User: My target is a fasciclin domain-containing protein from Novosphingopyxis: MKGAFLLMVGACALASCGGDPIEAGSGANAQPKDKDVVTPVVHEIKIVDALATLRQHPDFTIFADLVRRSGLTPRLTGKAPVTVFAPTDSAFDKLSEERRKALLDPAQRPALAAFVAAHILVGRASARDLSEAIRRAGQTGQPAQFRTLAGKVMTVTRTDLNTAGAPPAGEADVPEAVPSEATNELQVSEEGGGTSLVTATDMEATNGVVHALESVL

The starting design is a 71-residue minibinder: SEAEREAIEAQREFIRLRRRAKLKLLGGDAAEKREAARLLEAYIAKYQHPRYREFRRELRELIRRLREAAQ

Predicted starting complex, target first:
């Protein structure tokens, strides 16, 4: 005997005659993800300065806080254009416990400032601008190089997927016609520091651009 | 409305607690990591409405990481 459920369906349609109901309450477990779910990563994004861009992004929580601790906030909130290679929060998981502790030590603030500054270039360099610089430098057998706010040289290259363990900067020569632009990822290396792949590009800011790194430099 | 005010406060508190948790994962000692996890649990207990389901999911993952790292 199945008539009870048929009435429920029909009654729902006809019950609208009374300006009811309250249907909202009965399916409380029903699909909140569509319209009622508050998500931590999505909101109406206005283009803002580079620091605010880092703060709005859920994956740059640590780096945004390190910028504040370093005293370099004015460099990311001013009018002069910048390019920020921001390590993701998971990039910091790769650091030793000793190095993590040192980043947060107030007595080592000058070292923190140098660390943060090593991730920042003067000027706006989109992924396209970086690719163009790589192509231009390659015409003379040179890597694309940029000076960071730390005063050190950052080298930007493309990595070949089949060259895990690629040679040091300056020796990375692509031996053949690899469809590099389609399959290669941008890689950044800091003089005397670390190397990282660029995992996301072109997060636009009013005063620059942010690129995501999977490792710290 | 009251629901809107609650959602704004829930989001603001979520962002603050997530930041604290990630910083304690970076450099906190074991006691600090356990305290950060307890604060996340308190948030989850307070904000149980289905609309906060994604907030709770993210914080549960952070709790797992904090407790594993605090061992």

How does it sit on the target?

Reply: All structures and binding outcomes here are computed predictions, not laboratory measurements. The binder's first helix lays R19, K22, L23 and L26 across a mostly helical target surface that includes T61, I62, D89 and F92. Binder F14, R51, Y52 and F55 meet the target loop from V38 to P40, while binder R65, on the third helix, pairs with target D93. Mutations are always in the binder, and each design is built on and compared with the best so far, called the reference.

User: R19 rests against target T61. Does R19Q improve predicted affinity?

Reply: No, predicted affinity drops sharply. The binder can no longer be placed reliably, which suggests that arginine's reach or charge matters here.

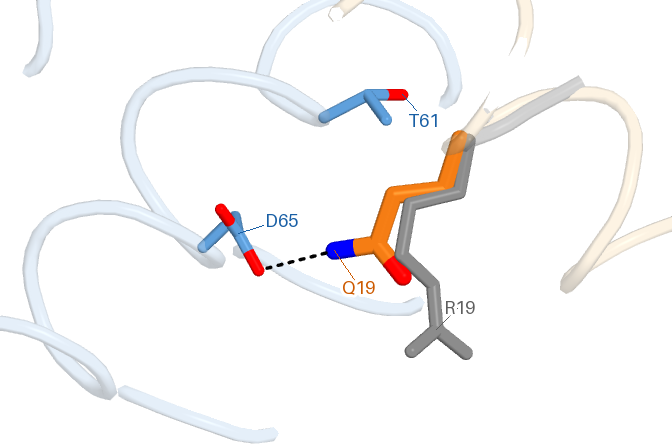
R19Q beside target T61 and D65, with the old side chain gray, the new one orange and target residues blue. The close-ups each come from a single predicted structure, whose polar contacts are dashed; only those that persist from model to model count as bonds in the text.

User: K22 touches target T61, hydrogen-bonds to the P58 backbone and pairs with D89, while R65 pairs with target D93. Do K22W and R65H together leave binding unchanged?

Reply: No, computed binding falls steeply, and the pose becomes uncertain. Both mutations remove a positive charge facing an aspartate, so either could be responsible.

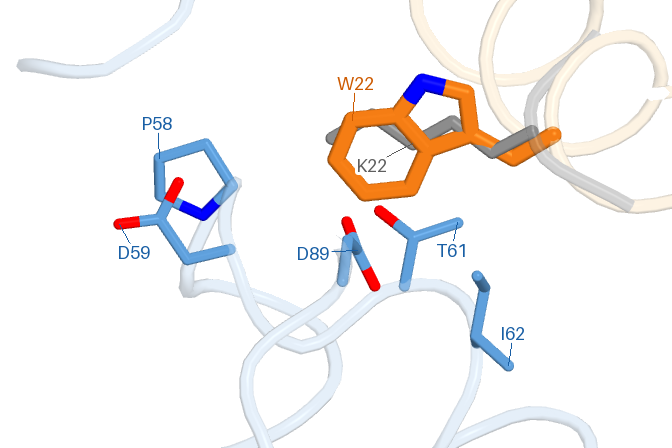
K22W laid onto the earlier pose, with target P58, D59, T61, I62 and D89.

User: Is binding worse or better with R65Q alone, at that salt bridge to target D93?

Reply: Much worse, the prediction says, with no dependable pose. Glutamine can hydrogen-bond but is neutral, so the charge pairing probably matters.

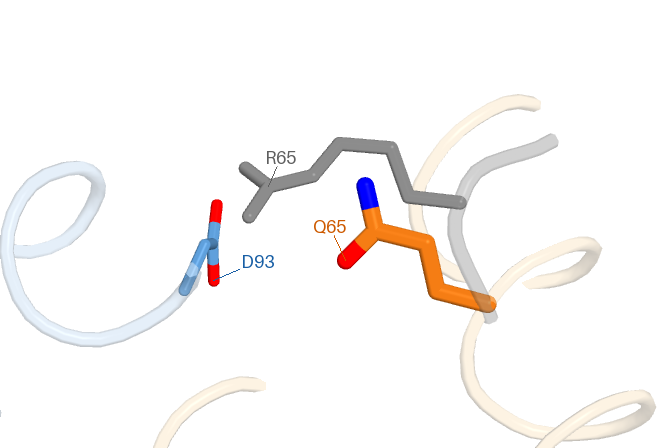
R65Q beside target D93.

User: R18 grazes target P40 and P58, and E58 grazes target P40. I need a binder at least as good as the reference. Does R18L with E58S clear that bar?

Reply: No, it is predicted to fall short. The binder sits differently, with L18 against target P58 and S58 lacking a lasting partner. These contacts don't explain the loss.

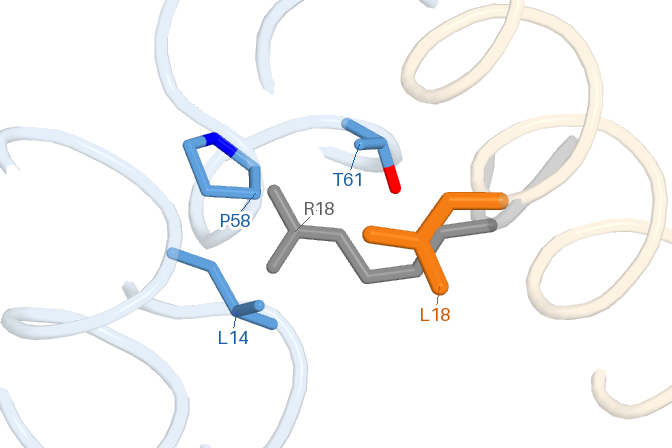
R18L with target L14, P58 and T61, the old binder laid onto the new pose.

User: K33, on the second helix, has no stable target contact. Does K33R improve affinity?

Reply: Yes, modelled affinity improves, and this design becomes the reference. The pose shifts, and R33 forms a salt bridge with target E97, despite lying near the positive target R100. Arginine's longer reach and broad charged tip may allow a pairing that lysine misses.

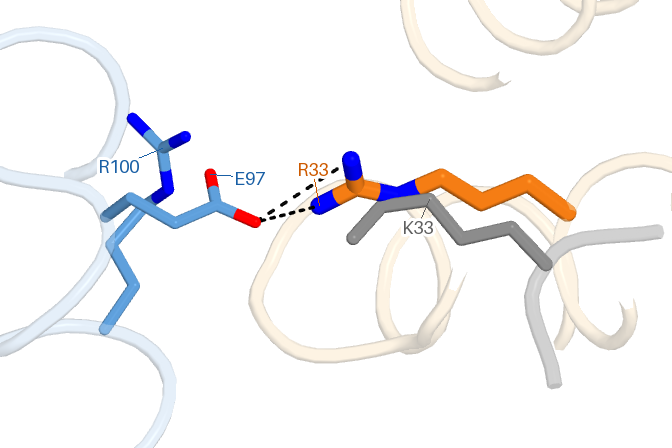
K33R beside target E97 and R100.

User: A3 has no regular partner, and G27 brushes target K101 and L104. Do A3M and G27L leave binding unchanged?

Reply: No, predicted binding goes far down. M3 stays free and L27 meets target L104. The pose shifts, bringing L23 against target T61 but separating L26 from target L104 and R33 from target E97. Bulk at position 27 may displace its neighbours, though that mutation isn't isolated.

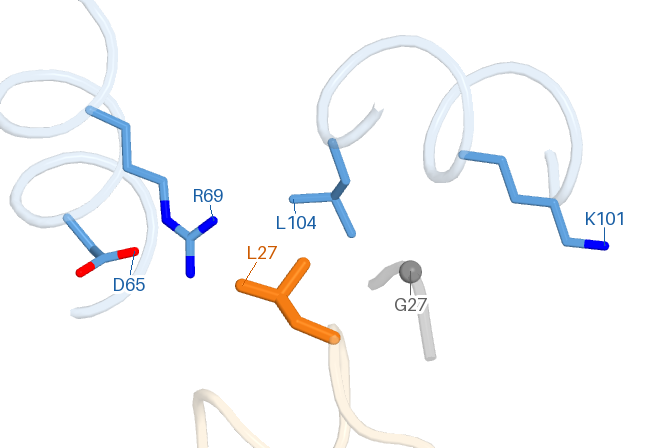
G27L with target D65, R69, K101 and L104.

User: R33 pairs with target E97, and Y52 leans on target V38. Is binding worse or better with R33V and Y52H?

Reply: Worse, according to the prediction. The binder adopts another pose, and neither new residue keeps hold of the target. The lost salt bridge, the lost loop contact or both could account for it.

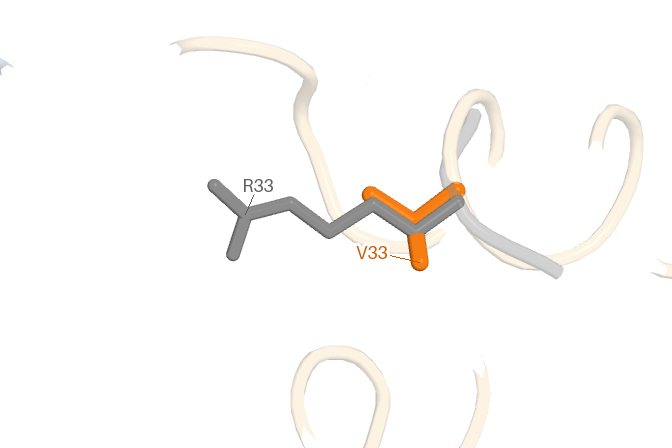
R33V, the old binder laid onto the new pose, with no target residue close enough to draw.

User: F55 lies against target V38, T39 and P40. Is F55Y at least as good as the reference?

Reply: Yes, predicted binding roughly matches, and the reference stays. The pose shifts, Y55 has no persistent contact, and R51 loses its backbone hydrogen bond to target V38. Those loop contacts may therefore contribute little.

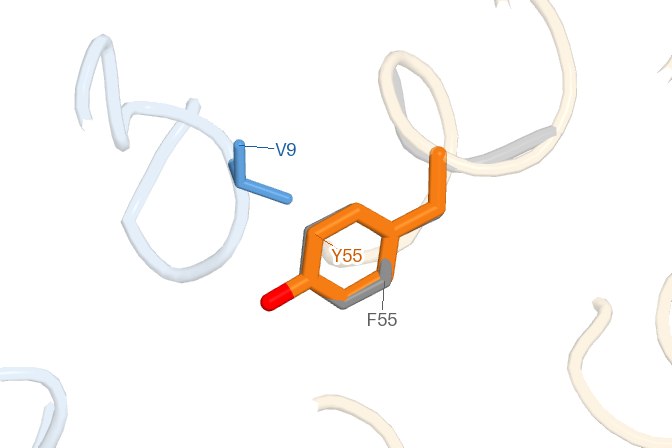
F55Y with target V9, the old binder laid onto the new pose.

User: Back at R19, beside target T61, does R19H improve affinity?

Reply: No, computed affinity drops heavily. H19 still touches target T61, so that contact alone seems insufficient. Like glutamine, histidine is shorter than arginine, and it is mostly neutral, again pointing to reach or charge.

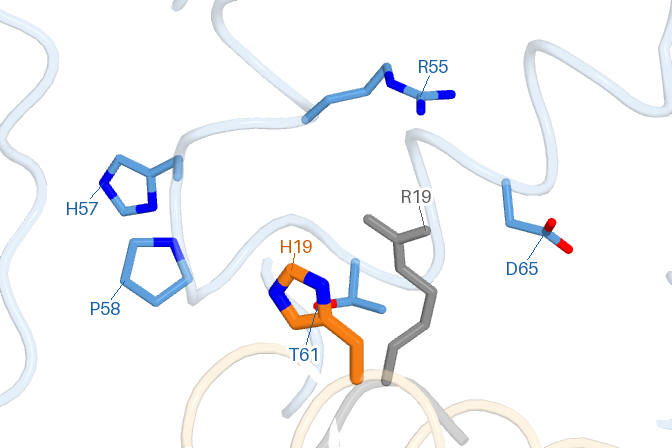
R19H with target R55, H57, P58, T61 and D65.

User: E68 makes no lasting target contact. Does E68K leave binding unchanged?

Reply: Yes, predicted binding is about the same, so the mutation isn't kept. K68 also lacks a partner. Elsewhere, R19 gains a salt bridge with target D65 while approaching the positive target R68, effects that might offset each other.

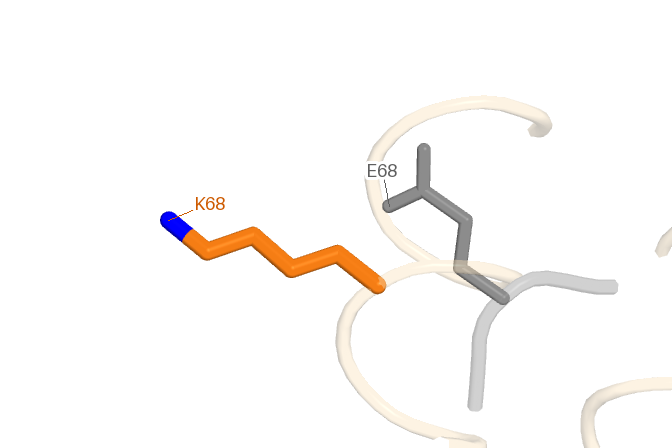
E68K, with no target residue close enough to draw.

User: F14 rests on target P40, which E58 only skims. Is binding worse or better with F14Q and E58M?

Reply: It is expected to be far worse. The pose shifts, neither new residue engages the target, and R18 leaves target P58. Losing an aromatic ring against proline is a plausible cause, but E58M could contribute.

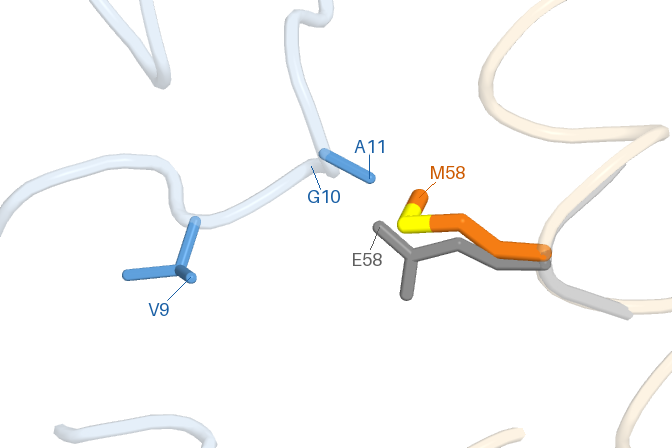
E58M with target V9, G10 and A11, the old binder laid onto the new pose.

User: S1 has no stable partner, while K22 contacts target P58, T61 and D89. Does S1K with K22R at least match the reference?

Reply: No, it falls far short in the prediction, with no reliable placement. Arginine preserves the charge, so the site may need lysine's compact tip. That also fits the design containing K22W, although neither changes position 22 alone.

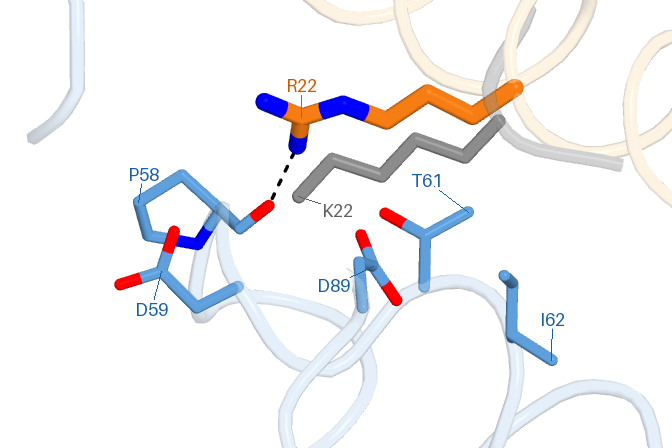
K22R with target P58, D59, T61, I62 and D89.

User: E4 has no regular contact, and L23 touches target D65. Do E4H and L23Y improve affinity?

Reply: No, modelled affinity drops. H4 stays free, while Y23 meets target I62, D65 and L104 and hydrogen-bonds to D65. These contacts come in a different pose, so the larger ring may not fit the earlier arrangement.

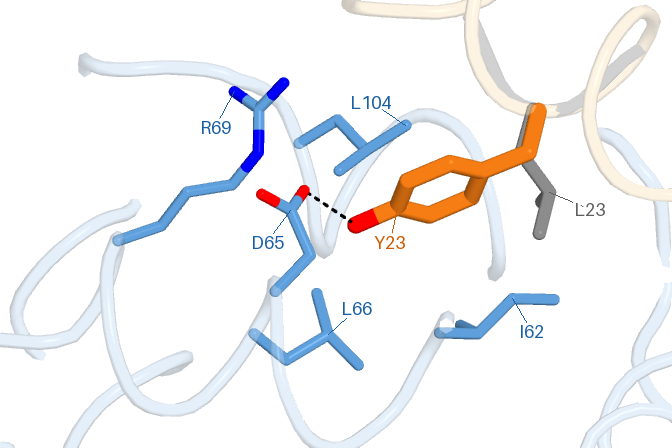
L23Y with target I62, D65, L66, R69 and L104, the old binder laid onto the new pose.

User: A3 has no steady partner. L26 nestles among target I62, F92, R100 and L104, with a backbone hydrogen bond to R100. Do A3E and L26F leave binding unchanged?

Reply: No, predicted binding rises greatly, making this the reference. F26 keeps the same partners, and E3 has none. As the pose shifts, L23 gains target T61, and K22 fits less snugly against target D89 but keeps the salt bridge. Phenylalanine probably fills this largely hydrophobic pocket better, though a contribution from A3E can't be excluded.

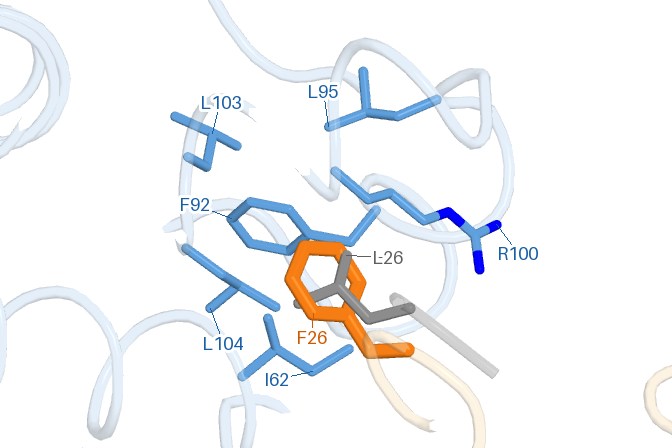
L26F with target I62, F92, L95, R100, L103 and L104.

User: F26 occupies that pocket, and Y52 touches target V38. Is binding worse or better with F26S and Y52R?

Reply: Far worse, as computed, and no trustworthy pose emerges. Small, polar serine would likely leave the pocket unfilled, and replacing Y52 may add to the loss.

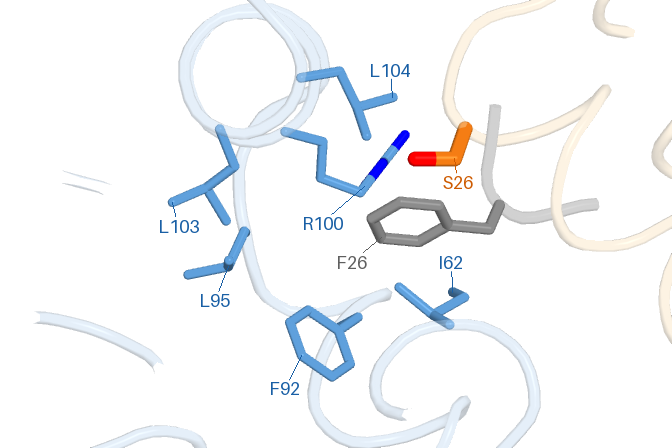
F26S with target I62, F92, L95, R100, L103 and L104.

User: Which design is best overall?

Reply: The one carrying A3E, L26F and K33R, which has a confidently modelled interface and is predicted to bind far better than the start: SEEEREAIEAQREFIRLRRRAKLKLFGGDAAERREAARLLEAYIAKYQHPRYREFRRELRELIRRLREAAQ

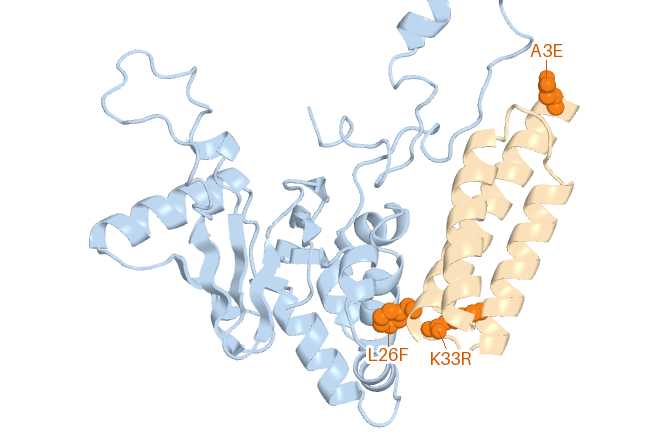
The final complex, with the target pale blue, the binder pale orange and side chains that differ from the start as orange spheres.

User: What does this target want from a binder?

Reply: The predictions favor a hydrophobic anchor supported by well-placed positive charges. The best design puts phenylalanine at binder position 26, among target I62, F92, R100 and L104. Around it, binder R19 pairs with target D65, K22 with target D89, R33 with target E97, and R65 with target D93. Shape appears to matter alongside charge, since arginine beats lysine at 33 while lysine looks preferable at 22.

Against the target loop, the predictions favor keeping aromatic F14 and Y52, though the evidence comes from paired mutations. Binder position 55 tolerates either phenylalanine or tyrosine.

They argue against shorter, neutral residues at the salt bridges and, less certainly, against a small polar residue at 26 or extra bulk at L23 and G27. Added contacts are no guarantee of better predicted binding when they move the rest of the interface.